A phenylalanine on one of the target's helices offers a binder a broad aromatic face, in a site that also holds a loop with two consecutive arginines. The target is a DUF4325 domain-containing protein from unclassified Bdellovibrionales, possibly a single domain of it, and the binder is a 91-residue helical miniprotein.

Target sequence: MIIRLVEIAGEFCTRRNMPALAEIKKILVEKLEKQEPVEISTAGVKILTPSFIDELIPDLINQYGEEKVTSLISFNPPLEGFLKEQISRGVKNRKPR

Starting binder: HLSLKELRRILRIAFRVLQSISDDEDESKAVIKSAAKTLKKFILETLKSKYPDIVKKMIKRFEVKDYDDYDKLEILIVIIESLIEELEKQQ

Here is the predicted structure of the unmutated complex.
């Protein structure tokens, strides 16, 4: 399955787009539970922020494990820079000490 | 004039500040606005003089809707990072 962010969240994917985040989260949870792969396409997106990524991925890693999430959920193109760093930071920020 | 390395260092500091700010504090709003103003000034003084076409594209992408100051700063940081990455690839 391919999720086209621009179709659900528009050209500006930020933390403010709560309905789009909720819809995408629901699809990702459903696919993880069914062990079905999902590709997230950023084609047509002008802005994709670390806070948008932080709403989607770190909680899934904590709930399902990093191996399952990384094997089933991919970004096209792959995340780099601050977006990639946000996943690691988001996972760290959610772990109990 | 600031080098790309110096701009990247400033940008990383801004990202760390953004990550430490609580949206619920009034004092955080002033810090956010000051950081955004500083980043915009560096874009205008350094990048516009050296790379006018790329800055013009970036300014056009930053024309955003009614976002709060935190989101505007986050968007500005993302745009500047993309710009620096593209310029580094040209070297």
């Amino acid at each position: 399955m391919i999720i086209r962010l621009v179709e659900i969240a528009g050209e500006f994917c930020t933390r403010r787009n709560m309905p789009a985040l909720a819809e995408i989260k629901k699809i990702l949870v459903e696919k993880l539970e069914k062990q079905e792969p999902v590709e997230i396409s950023t084609a047509g997106v002008k802005i994709l922020t670390p806070s948008f990524i932080d709403e989607l991925i770190p909680d899934l890693i904590n709930q399902y494990g990093e191996e399952k999430v990384t094997s089933l959920i991919s970004f096209n193109p792959p995340l780099e820079g601050f977006l990639k760093e946000q996943i690691s930071r988001g996972v760290k920020n959610r772990k109990p000490r | 004039h600031l080098s790309l390395k110096e701009l990247r260092r400033i940008l990383r500091i801004a990202f760390r500040v953004l990550q430490s700010i609580s949206d619920d504090e009034d004092e955080s709003k002033a810090v956010i606005k000051s950081a955004a103003k500083t980043l915009k000034k560096f874009i205008l003084e350094t990048l516009k003089s050296k790379y006018p076409d790329i800055v013009k594209k970036m300014i056009k992408r930053f024309e955003v809707k009614d976002y709060d100051d935190y989101d505007k700063l986050e968007i500005l940081i993302v745009i500047i990072e993309s710009l620096i990455e593209e310029l580094e690839k040209q070297q």

All structures and outcomes here come from modelling, and though plausible, none has been verified by experiment.

The binder's first helix meets that ring, the target's Phe82, while its fourth helix and the preceding loop reach the target's Arg15 and Arg16. Every mutation is made in the binder, on the running best, which is initially the starting design.

The first variant combines p.Arg12Tyr and p.Tyr70Met, and its predicted affinity is much lower. The binder's Arg12 forms a salt bridge with the target's Glu85, and its Tyr70 lies against the target's Arg15. Tyrosine lacks the charge for the former job and methionine the ring for the latter, but the variant cannot be placed reliably, and either loss could be responsible.

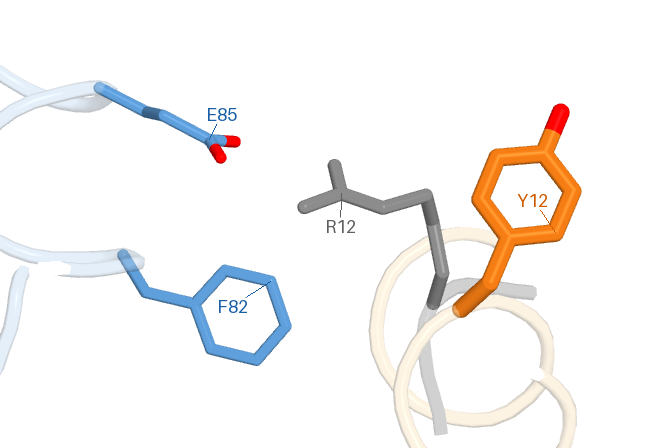
Close-up of p.Arg12Tyr, overlaid on the earlier pose near the target's Phe82 and Glu85, with the old side chain gray, the new one orange and target residues blue. The close-ups each come from a single predicted structure, whose polar contacts are dashed; the text follows the consensus of the predictions, so the two can differ.

With p.Glu63Arg and p.Tyr67Met, predicted affinity is lower. Position 63, in the third helix, makes no lasting target contact either way. The binder's loop residue Tyr67 rests against the target's Thr14 and Arg16, whereas methionine only grazes Arg16. New salt bridges to Arg16 appear but the one to the target's Glu85 goes. The missing ring is a plausible, unisolated cause.

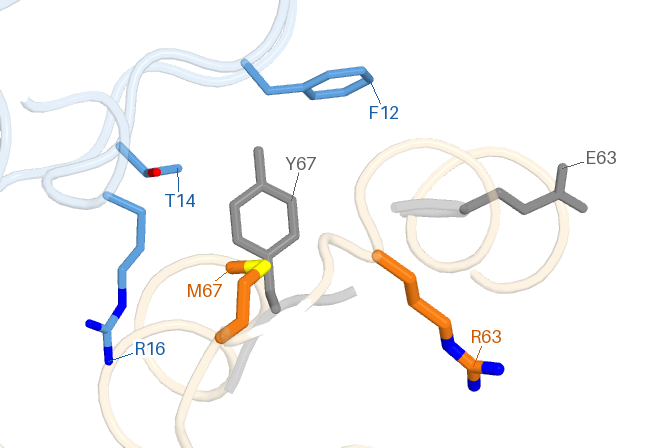
p.Tyr67Met and p.Glu63Arg, with the target's Phe12, Thr14 and Arg16.

On its own, p.Phe15Leu lowers predicted affinity. Leucine still touches the target's Pro50 and Phe82, as phenylalanine does, but contacts elsewhere lapse, including a hydrogen bond from the binder's Glu81 to the Phe82 backbone. The larger, flatter ring probably seats the first helix better.

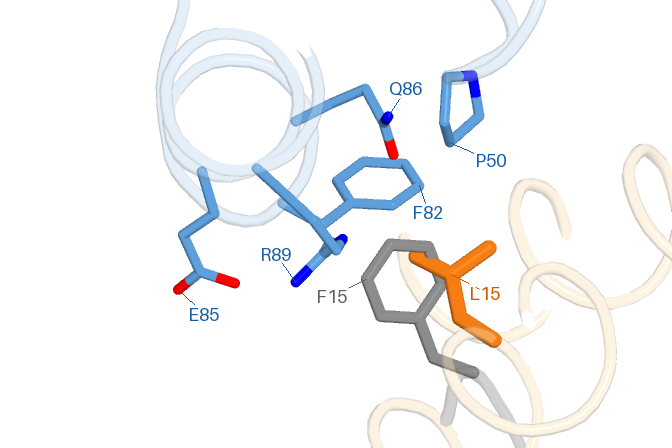
p.Phe15Leu among the target's Pro50, Phe82, Glu85, Gln86 and Arg89.

Predicted affinity is far lower after p.Glu74Ala. From the fourth helix, the binder's Glu74 fits against the target's Thr49, Pro50 and Ser51, hydrogen bonding to Ser51 through contacts that include its backbone. A carboxylate suits the exposed amides at the start of a helix. Alanine cannot supply these bonds, which likely explains why no convincing complex emerges.

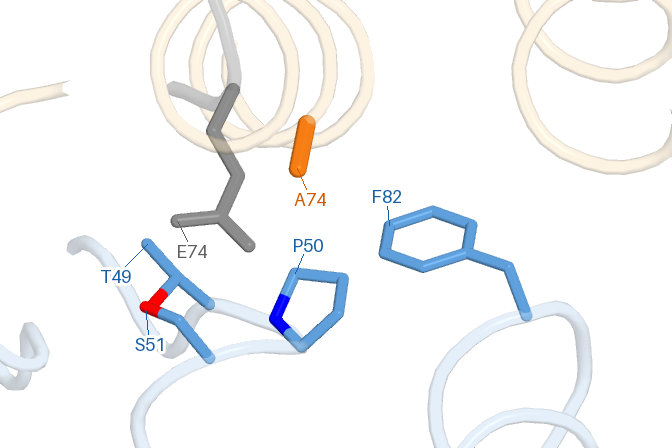
p.Glu74Ala beside the target's Thr49, Pro50, Ser51 and Phe82.

Pairing p.Asp23Trp with p.Tyr70Gln gives a much lower predicted affinity. Both original residues engage the target's Arg15, Asp23 by a salt bridge and Tyr70 by packing. The variant gives up the charge of one and the ring of the other, and its placement is uncertain, so their effects cannot be separated.

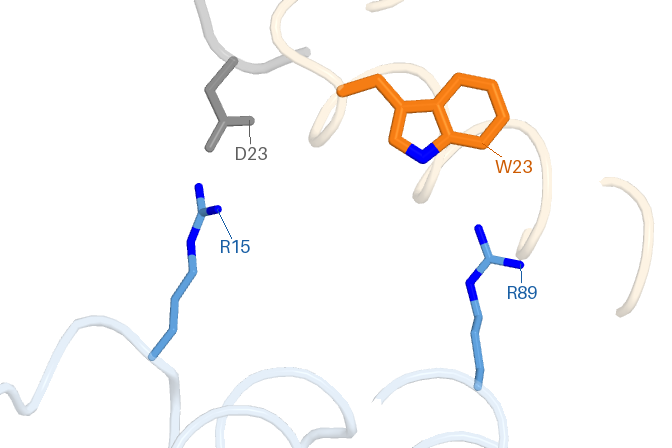
p.Asp23Trp overlaid on the earlier pose, near the target's Arg15 and Arg89.

The variant with p.Ser22Arg and p.Met58Tyr has a higher predicted affinity. The binder's short Ser22 has no steady partner, but arginine reaches from the first helix to form a salt bridge with the target's Asp54. Position 58, in the third helix, stays out of regular contact. The new ion pair is the likelier explanation, though neither mutation is tested alone. Both are carried into the new running best.

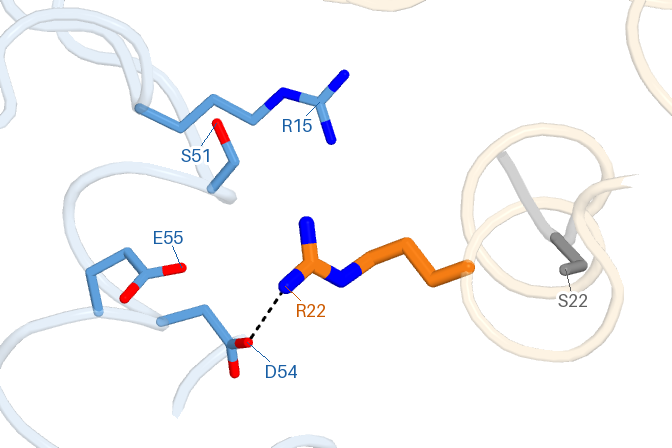
p.Ser22Arg, with the old binder overlaid on the new pose, near the target's Arg15, Ser51, Asp54 and Glu55.

Together, p.Tyr51Phe and p.Leu83Val make predicted affinity much lower. Neither the binder's Tyr51, in a loop, nor its Leu83, in the fourth helix, normally touches the target, yet the variant finds no dependable binding position. Contacts do not explain this; the binder's own fold may be disturbed.

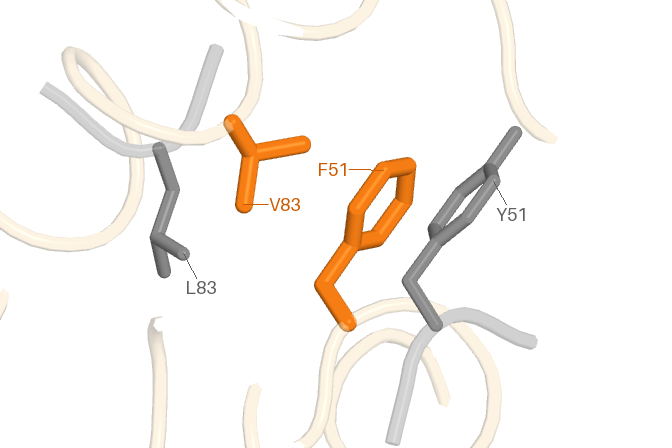
p.Tyr51Phe and p.Leu83Val overlaid on the earlier pose, with no target residue near enough to draw.

A lower predicted affinity follows p.Leu11Pro with p.Gln19Glu, both in the first helix. The binder's Leu11 leans on the target's Phe82, a contact lost with proline, which also tends to distort helices. The binder's Gln19 hydrogen bonds to the target's Gln86 and Arg89, whereas glutamate merely brushes Arg89 and Asn93 despite its promising charge. Either change could account for the decline.

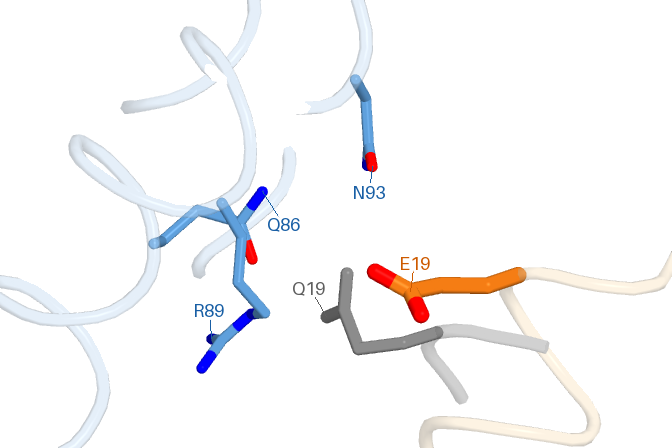
p.Gln19Glu near the target's Gln86, Arg89 and Asn93.

For p.Leu11Tyr alone, predicted affinity is far lower. Leucine's contact with the target's Phe82 gives way to a complex too uncertain to interpret. Tyrosine may be too bulky or polar here; with the proline result, this suggests a preference for a medium-sized, helix-friendly hydrophobic residue.

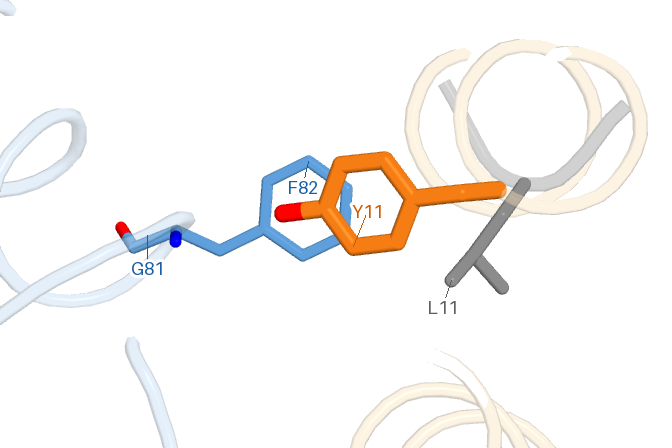
p.Leu11Tyr overlaid on the earlier pose, beside the target's Gly81 and Phe82.

The single mutation p.Arg12Leu sharply lowers predicted affinity. In the running best, the binder's Arg12 both lies against the target's Phe82 and pairs with its Glu85. Leucine does neither, and the binder's own Glu85 ends up near the target's like-charged Glu80. Length and positive charge both seem useful, consistent with the earlier variant carrying tyrosine here.

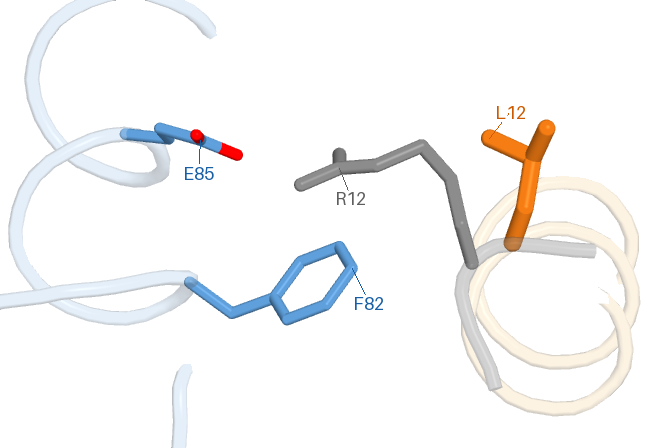
p.Arg12Leu beside the target's Phe82 and Glu85.

Introducing p.Phe15Asp leaves predicted affinity much lower. A short, charged side chain replaces the ring that covers the target's Pro50 and Phe82, and the binder no longer docks with confidence. Burying a carboxylate against these nonpolar surfaces is probably costly.

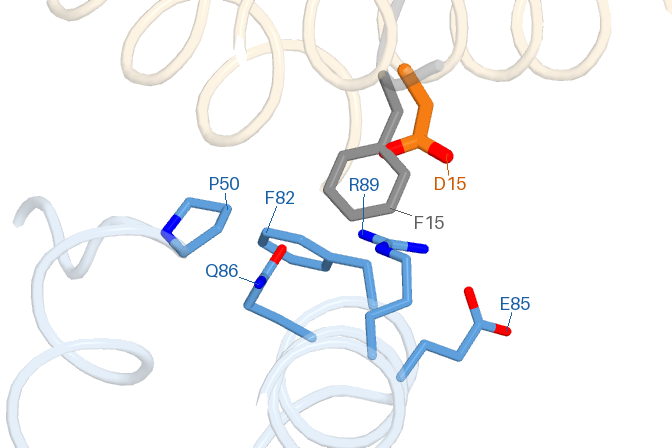
p.Phe15Asp among the target's Pro50, Phe82, Glu85, Gln86 and Arg89.

At the same position, p.Phe15Tyr yields a lower predicted affinity. The ring now only skims the target's Pro50, Phe82 and Arg89. Salt bridges form elsewhere, but the first helix loses contacts made by Leu11, Arg12 and Gln19. The added hydroxyl may keep the ring from settling, so being aromatic is apparently not enough.

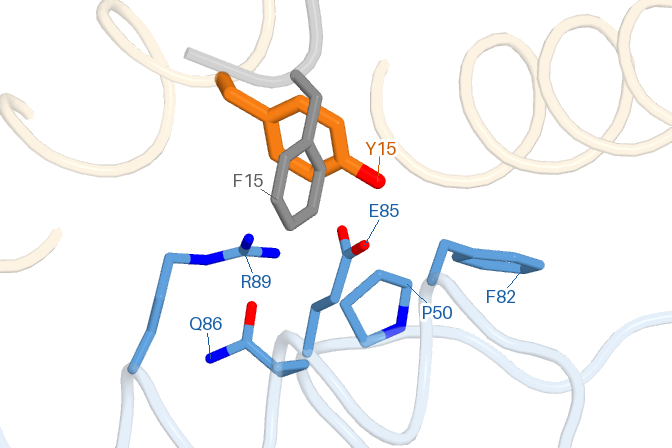
p.Phe15Tyr with the target's Pro50, Phe82, Glu85, Gln86 and Arg89.

Under p.Asp68Ala, predicted affinity is far lower. The binder's loop residue Asp68 forms a salt bridge with the target's Arg15, which alanine cannot make, and the variant has no trustworthy bound arrangement. Acidic neighbours such as the binder's Asp71 seem unable to compensate.

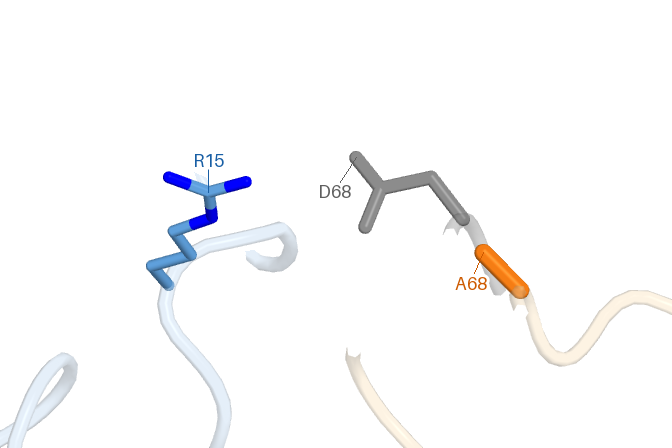
p.Asp68Ala overlaid on the earlier pose, next to the target's Arg15.

Combining p.Leu18Phe and p.Phe62Val leaves predicted affinity about the same. These positions, in the first and third helices, have no persistent target contacts before or after. Gains and losses elsewhere appear to balance, as when the binder's Ile75 takes up contact with the target's Phe12 and its Val64 lets go. Neither mutation is kept.

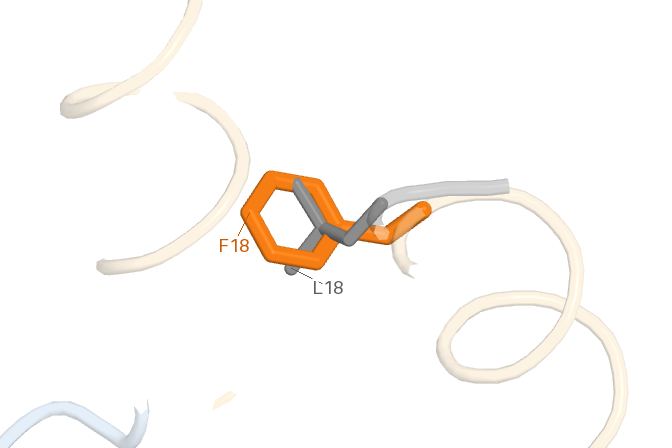
p.Leu18Phe, with no target residue near enough to draw.

With p.Arg61Val, predicted affinity is higher. From the third helix, the binder's Arg61 hydrogen bonds to the backbone of the target's Lys46 and touches Lys46 and Ile47. Valine instead nestles against the target's Phe12. Elsewhere, the binder's Phe15 extends its packing to the target's Glu85 and Arg89, and its Arg22 gains a salt bridge with the target's Glu55, though some other packing is lost. A compact hydrophobic group may suit this spot better than a positive charge near lysine. This variant becomes the running best.

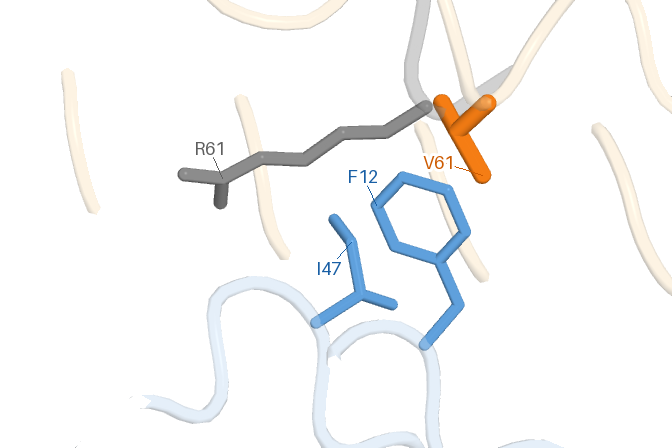
p.Arg61Val, with the old binder overlaid on the new pose, near the target's Phe12 and Ile47.

When p.Phe15Asp and p.Leu18Phe are made together, predicted affinity is much lower. Aspartate touches the target's Phe82 and forms a salt bridge with its Arg89, but gives up the ring's packing against Pro50 and Glu85. The binder's Phe18 remains clear of the target. Since aspartate alone also gives a steep decline, it is the probable cause: one ion pair seems a poor exchange for broad packing.

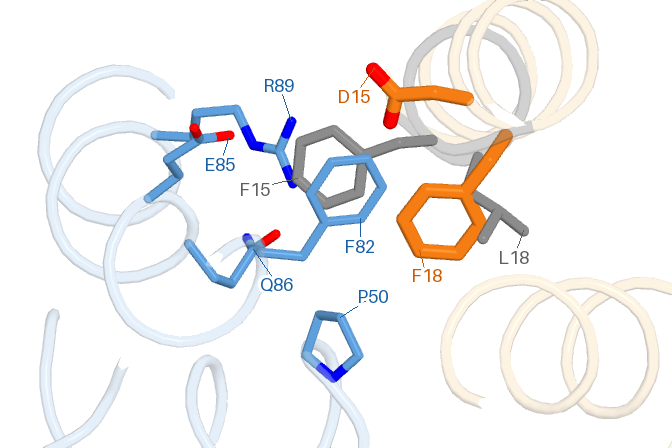
p.Phe15Asp and p.Leu18Phe, with the target's Pro50, Phe82, Glu85, Gln86 and Arg89.

The best design overall carries p.Ser22Arg, p.Met58Tyr and p.Arg61Val. Its predicted affinity is much higher than the starting design's, and its interface is modelled with confidence. In this complex the binder's Tyr58 also reaches the target's Lys46 and Ile47.

Final binder: HLSLKELRRILRIAFRVLQSIRDDEDESKAVIKSAAKTLKKFILETLKSKYPDIVKKYIKVFEVKDYDDYDKLEILIVIIESLIEELEKQQ

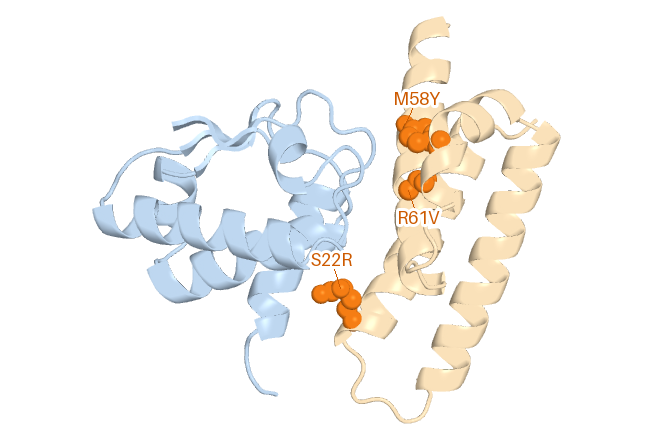
The whole final complex, with the target pale blue, the binder pale orange and side chains that differ from the start as orange spheres.

The predictions favor a binder that covers the target's Pro50 and Phe82 with phenylalanine at position 15, supported by leucine at 11. They also favor arginine at 12, although its salt bridge is absent from the final model. Among the polar contacts, they favor glutamate at 74 for the target's Ser51 and aspartate at 68 for its arginine loop, where the binder's Asp71, Tyr67 and Tyr70 also sit. Valine at 61 suits the target's Phe12, and arginine at 22, tested only alongside Tyr58, complements the target's Asp54 and Glu55. The models argue against shrinking the ring at binder position 15 or making it polar, putting tyrosine at 11, removing the carboxylates at 68 and 74, and assuming that residues away from the interface can be changed freely.